The starting design was a nanobody that sat against a largely helical surface of a bacterial DNA-binding protein, mainly through CDR2 and CDR3. All structures and effects on binding described here were computed by a model, not measured.

Target sequence: MPKTKNLGIDLTPPAEVALAAEKGLALRRKYKRGGTNVGVARARDLKGRKSLSTQTIKRMVYFFQRHEIDKQAENFGNEDDPSAGYVAWLLWGGDPGRAWAEKLAAEIKASEGKPKDG

Starting nanobody: QVQLQESGGGLVQPGGSLRLSCAASGFTLSNYPLSWVRQAPGEGREWVSDIGPGYGFTFYADSVKGRFTIARDNVKNTLYLLMDSLKSDDTAVYYCARVAPSGGDGPYDYDHWGQGTQVTVSS

Here is the predicted structure of the unmutated complex.
Amino acid sequence: MPKTKNLGIDLTPPAEVALAAEKGLALRRKYKRGGTNVGVARARDLKGRKSLSTQTIKRMVYFFQRHEIDKQAENFGNEDDPSAGYVAWLLWGGDPGRAWAEKLAAEIKASEGKPKDG
Amino acid sequence: QVQLQESGGGLVQPGGSLRLSCAASGFTLSNYPLSWVRQAPGEGREWVSDIGPGYGFTFYADSVKGRFTIARDNVKNTLYLLMDSLKSDDTAVYYCARVAPSGGDGPYDYDHWGQGTQVTVSS
């Protein structure tokens, strides 16, 4: 076990999240739209399945919360002419990333609310 | 009608503290992402802090981390910015704002703003 304190939570992106991030990067390269430098960096970490920090999980949850409306665009989900919002969504892990981050958010919130070692 | 009203600004010495308030009406604060944004004279707007809906995860600009705390009181429907260890660089008009959906590529967009409250840090 590492000596640094952790929350006992596995923060390694699942394969389906890595695949969504990879698709985001590919679509961004092909269509030259979507995402910022932060989103690209996020996607590289997700694609590489690097263990993330709890702060990063919180940022993912917040990204999906702020960008929920982007799913209403006509070409969201269209891989042949993707919206910028769809590309950004995928860079952050897409629907698999959202589901994963939300699950961890509940665990992180519960962990932060309990007393430390007695 | 959605409204945001800031208060609590004033003149303080460096190292001092202030608490800003943002009273909201026409919507439930905990259902929306919320920001504090500041604007110094002659400068563009600078993002300061966010609080997310639901869980209430908080985020801070590097320039204010460790000194400022964003908080939300759901009973009073009021957002706060607790500012400690104030510096002259913190002098600005402070706005609370409701975060709007973005189109995926842009910076934050806001659909409602308060009128602002002046914070002046001067020796």

Residues are numbered sequentially along each chain, not by an antibody scheme. In CDR2, Tyr55, Phe57 and Phe59 covered a patch that included target Lys58, Val61, Tyr62 and Ala105. Binder Pro33, Val99 and Tyr108 gathered around target Arg66.

The first step made the binder edits Asp50→Val/Gly104→Asn. Asp50, in CDR2, lay against target Tyr62 and hydrogen-bonded to it, while Gly104, in CDR3, grazed the target around His67 and Asp70. The pair was expected to hurt greatly. The model could not place the variant reliably, and neither edit could be blamed alone.

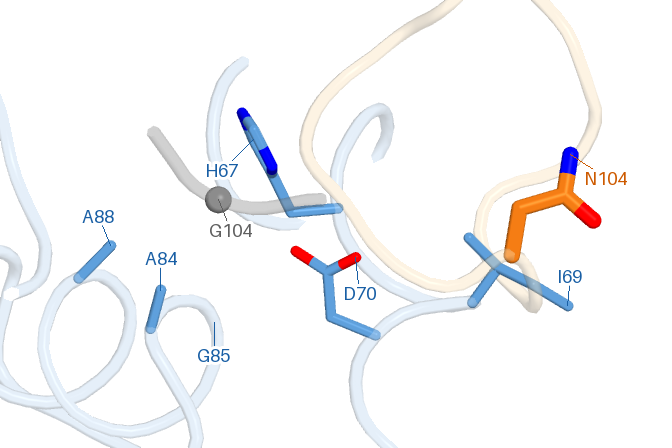
Gly104→Asn, laid onto the earlier pose near target His67, Asp70 and Ala88, with the old side chain gray, the new one orange and target residues blue. Each close-up shows one of several predicted models, with close polar atoms joined by dashes; the discussion ignores those that don't recur across predictions.

Gly104→Ser was then tried alone, at the same light contact with target His67 and Asp70. By the model, this variant was far less likely to bind than the baseline, still the starting design. No dependable pose emerged, suggesting that this version of the loop needed glycine's small size or flexibility.

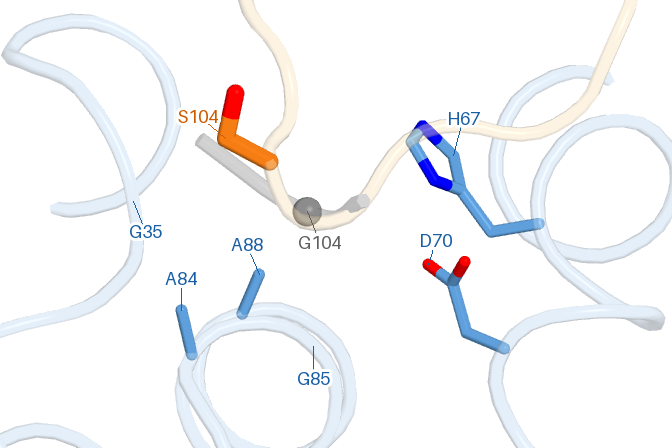
Gly104→Ser near target Gly35, His67 and Asp70.

Tyr55→Thr replaced a CDR2 residue that rested on target Val61 and Ala105 and made a hydrogen bond to Glu102 and a backbone hydrogen bond with Lys109. The edit was predicted to destabilize the complex severely. The binder's placement became uncertain, probably because threonine could supply neither the ring's surface nor its reach.

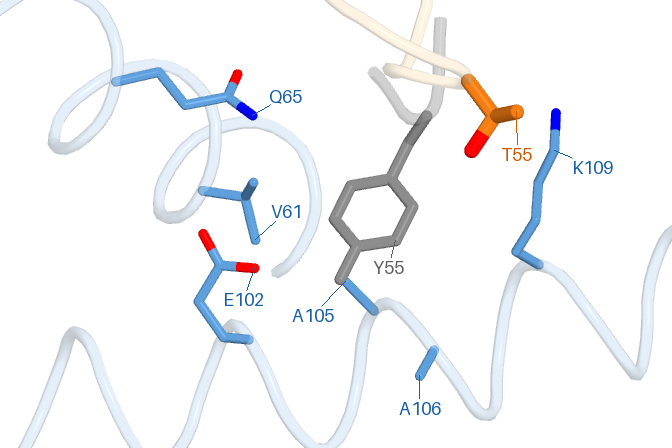
Tyr55→Thr, laid onto the earlier pose beside target Val61, Glu102 and Ala105.

Phe59→Trp enlarged the CDR2 ring lying across target Lys58, Arg59 and Tyr62. Binding became much less likely, by the model. With no trustworthy pose to inspect, crowding by the larger indole remained only a possible explanation.

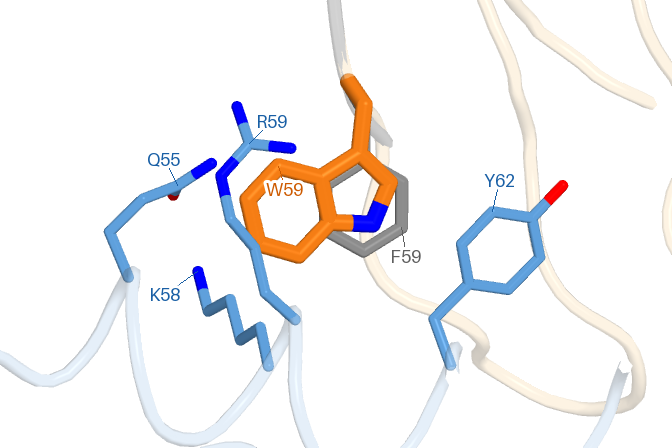
Phe59→Trp, laid onto the earlier pose beside target Lys58, Arg59 and Tyr62.

Phe57→His altered the neighbouring ring, which leaned on target Lys58, Val61 and Ala105. It was expected to hurt badly. The model found no convincing arrangement; a smaller, polar ring presumably suited this patch of aliphatic carbon poorly.

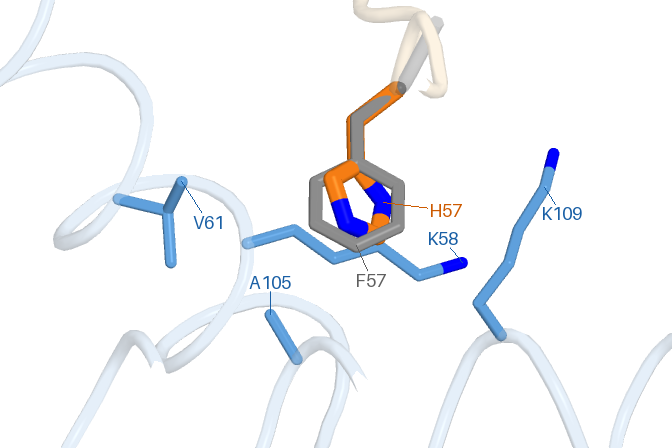
Phe57→His, laid onto the earlier pose beside target Lys58, Val61 and Ala105.

Gly54→Lys added a long, positive side chain at a CDR2 position with no consistent target contact. This was predicted to stabilize the complex, and the variant became the baseline. Lys54 formed a salt bridge with target Glu102, so the gain likely came from pairing with an acid already close to the loop.

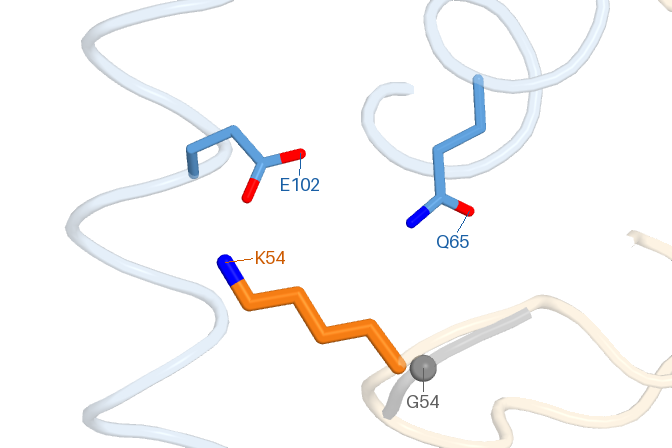
Gly54→Lys with target Gln65 and Glu102.

The next step, Ser102→Gly/Gly104→Ser, moved a serine along CDR3. Ser102 had a backbone hydrogen bond with target His67, and Gly104 brushed target His67 and Asp70. Together the edits were expected to help, and both were carried forward.

Gly102 and Ser104 now made backbone hydrogen bonds with target Arg66. Elsewhere, binder Asp50 gained a salt bridge to target Arg59, Phe59 reached target Gln55 and Asp105 bonded to target Thr36, while CDR3 gave up contacts with target Ile69 and Asp70. Since Ser104 had been unfavorable in the starting design, glycine at 102 may have let the loop bend to accommodate it, although Lys54 was also new since that attempt.

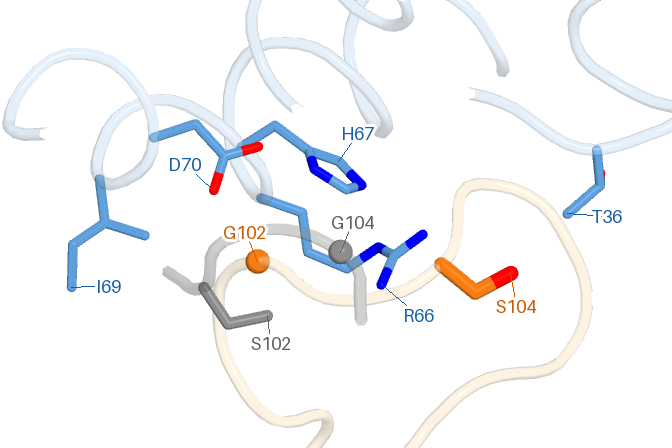
Ser102→Gly/Gly104→Ser near target Thr36, Arg66 and His67.

Phe59→Trp was revisited on this baseline, where the phenyl ring touched target Gln55, Lys58, Arg59 and Tyr62. The model made the variant less likely to bind. Tryptophan kept the other contacts but lost Gln55, which suggested that its extra bulk fitted the site less well.

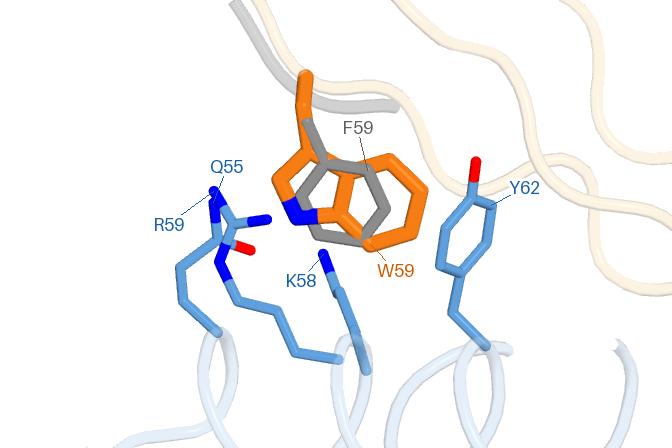
Phe59→Trp with target Gln55, Lys58, Arg59 and Tyr62.

Ser104→Gly reverted the CDR3 residue that had a backbone hydrogen bond with target Arg66, leaving Gly102 in place. A large destabilization was predicted. Gly104 bonded instead to target His67 and Asp70, while Gly102 lost a bond to target Arg66 and Asp50 lost its salt bridge. Ser104 therefore mattered in this background, perhaps by restraining what would otherwise be a floppy run of glycines.

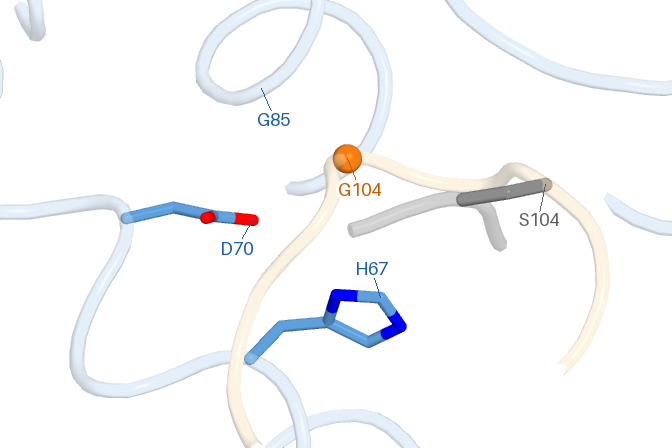
Ser104→Gly, with the old binder laid onto the new pose near target His67, Asp70 and Gly85.

Gly102→Ala/Tyr108→Arg changed two CDR3 partners of target Arg66. Gly102 bonded to it through the backbone, while Tyr108 lay against it and target Tyr62 and hydrogen-bonded to target Arg59. The combination was expected to hurt. Ala102 kept only the backbone-to-backbone bond, Arg108 put a positive charge beside Arg66, and the Asp50 salt bridge disappeared. Repulsion or a stiffer loop could each have contributed.

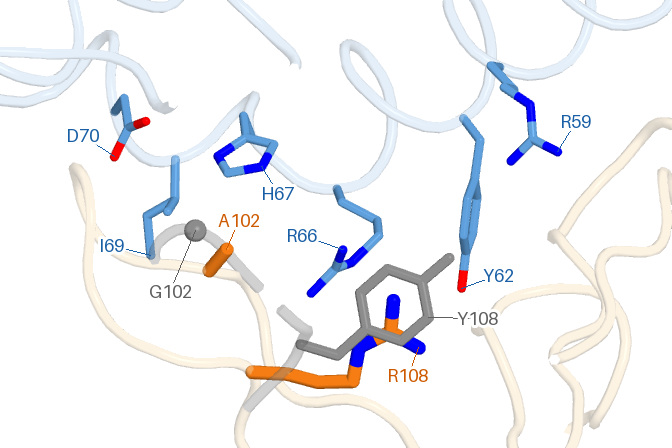
Gly102→Ala/Tyr108→Arg near target Arg59, Tyr62 and Arg66.

Phe59→Met substituted a flexible chain for the ring spanning target Gln55, Lys58, Arg59 and Tyr62. The resulting design was less likely to bind, by the model. Methionine touched the same residues, so the contacts did not explain the loss. Taken with tryptophan, it hinted at a preference for phenylalanine's particular size and shape.

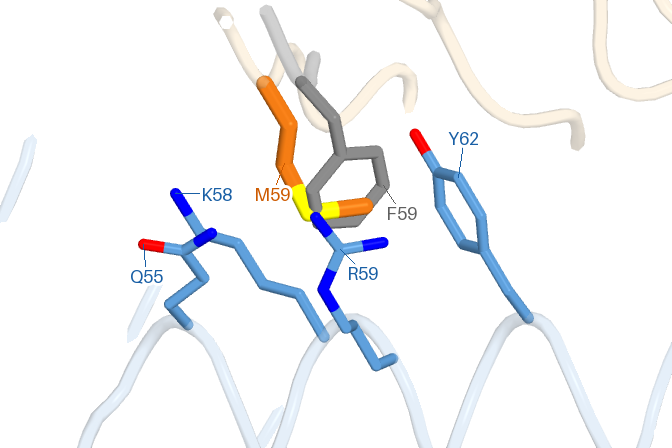
Phe59→Met with target Gln55, Lys58, Arg59 and Tyr62.

Gly52→Leu added bulk where CDR2 only skimmed target Tyr62. The edit was predicted to destabilize the complex. Leu52 did settle against Tyr62, but binder Asp50 and Tyr108 both lost their polar links to target Arg59. The new side chain seemed to shift the interface at a cost greater than its packing repaid.

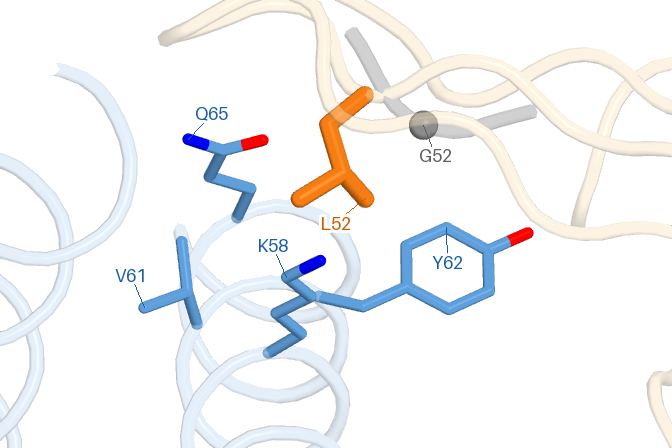
Gly52→Leu near target Val61, Tyr62 and Gln65.

Pro53→Ser replaced a CDR2 proline resting on target Tyr62 and Gln65. Predicted binding was essentially unchanged, and the baseline kept proline. Serine made only glancing contact with Gln65, implying that the proline's packing contributed little.

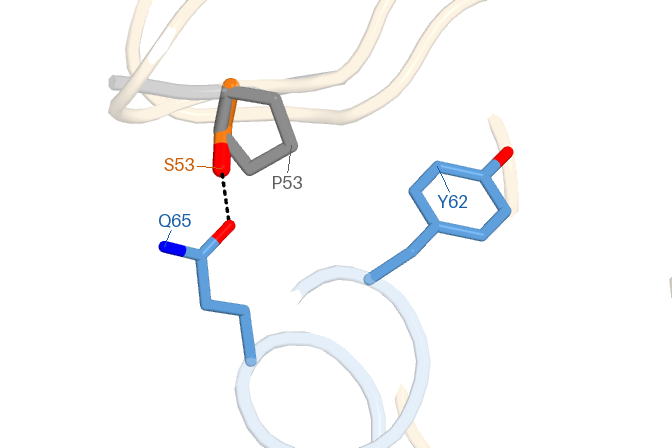
Pro53→Ser with target Tyr62 and Gln65.

Tyr55→Ser shortened the CDR2 residue that covered target Val61, Glu102 and Ala105 and hydrogen-bonded with Glu102 and Lys109. This was expected to hurt severely. Ser55 merely grazed target Gln65, and the salt bridge from Lys54 to target Glu102 was lost too. As with threonine, a hydroxyl on a short side chain appeared to be no substitute for tyrosine, whose ring may also have held its neighbour in position.

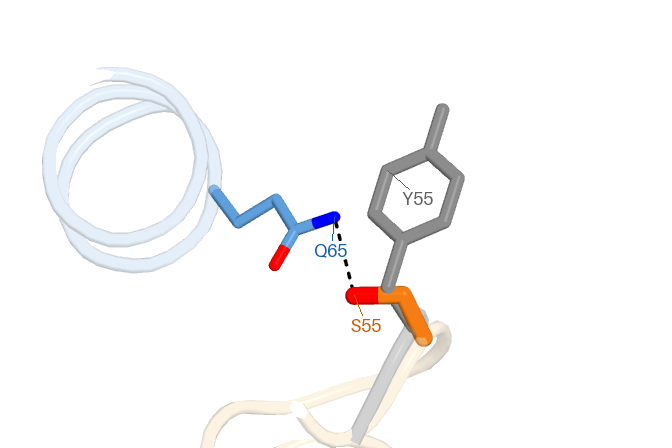
Tyr55→Ser, with the old binder laid onto the new pose near target Gln65.

Ser104→Gly/Tyr108→Asp replaced the CDR3 serine bonded to target Arg66 and the tyrosine that contacted target Arg59, Tyr62 and Arg66. By the model, binding became far less likely. Asp108 formed a salt bridge with Arg66, but Asp50 lost its own, Gly102 lost a bond to Arg66 and Asp105 left target Trp92. Ser104→Gly had been strongly unfavorable alone, so the aspartate's own effect was unclear, beyond failing to rescue it.

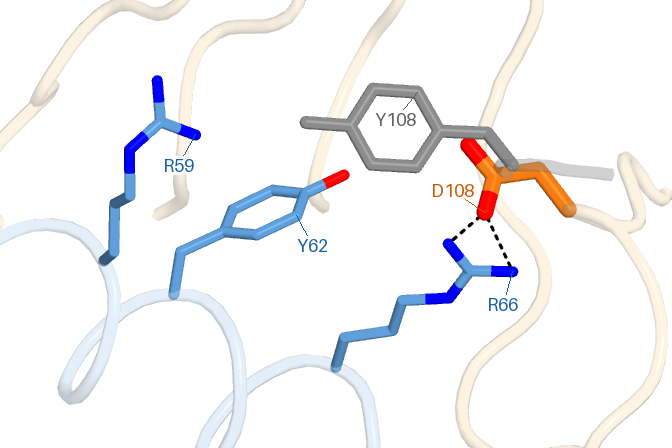
Tyr108→Asp with target Arg59, Tyr62 and Arg66.

Pro33→Ile changed the CDR1 residue lying against target Tyr62 and Arg66. It was predicted to stabilize the complex and was kept. Isoleucine touched the same residues, and binder Ala100 gained a backbone hydrogen bond to Arg66. The branched side chain may have filled the space better, or removing proline may have let the adjacent CDR3 settle.

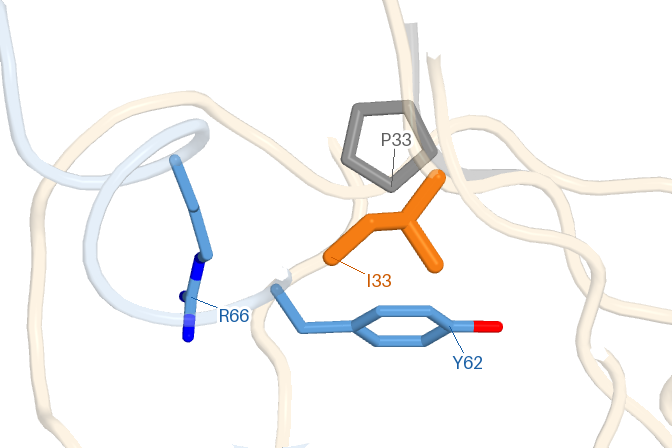
Pro33→Ile with target Tyr62 and Arg66.

The best design overall carried Pro33→Ile/Gly54→Lys/Ser102→Gly/Gly104→Ser. Its interface was confidently predicted, and by the model it was far more likely to bind than the starting design.

Final nanobody: QVQLQESGGGLVQPGGSLRLSCAASGFTLSNYILSWVRQAPGEGREWVSDIGPKYGFTFYADSVKGRFTIARDNVKNTLYLLMDSLKSDDTAVYYCARVAPGGSDGPYDYDHWGQGTQVTVSS

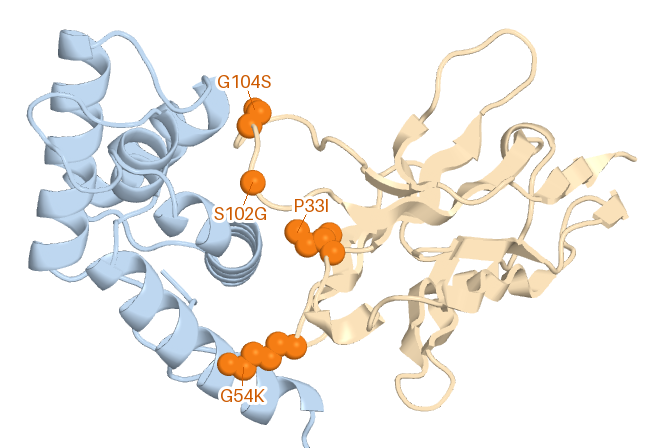
The final complex, with the target pale blue, the binder pale orange and side chains that differ from the start as orange spheres.

Against this target, the predictions favored an aromatic CDR2 face: tyrosine at 55 over target Val61, Glu102 and Ala105, phenylalanine at 57 against target Lys58 and Ala105, and phenylalanine at 59 across target Arg59 and Tyr62. Complementary charges flanked these rings, with Lys54 meeting target Glu102 and Asp50 meeting target Arg59, although Asp50 was never edited alone. The other focus was target Arg66, enclosed by binder Ile33, Val99 and Tyr108 and hydrogen-bonded by the backbone of a CDR3 carrying Gly102 together with Ser104. Nearby, binder Asp105 engaged target Thr36 and Trp92.

Binder position 53 tolerated serine, but the predictions disfavored short side chains at 55, histidine at 57, tryptophan or methionine at 59 and bulk at 52. They also disfavored either half of the Gly102 and Ser104 pairing without the other and, less certainly, a charged residue in place of Tyr108. A new contact was generally not worth having if it came at the expense of the network around target Arg59 and Arg66.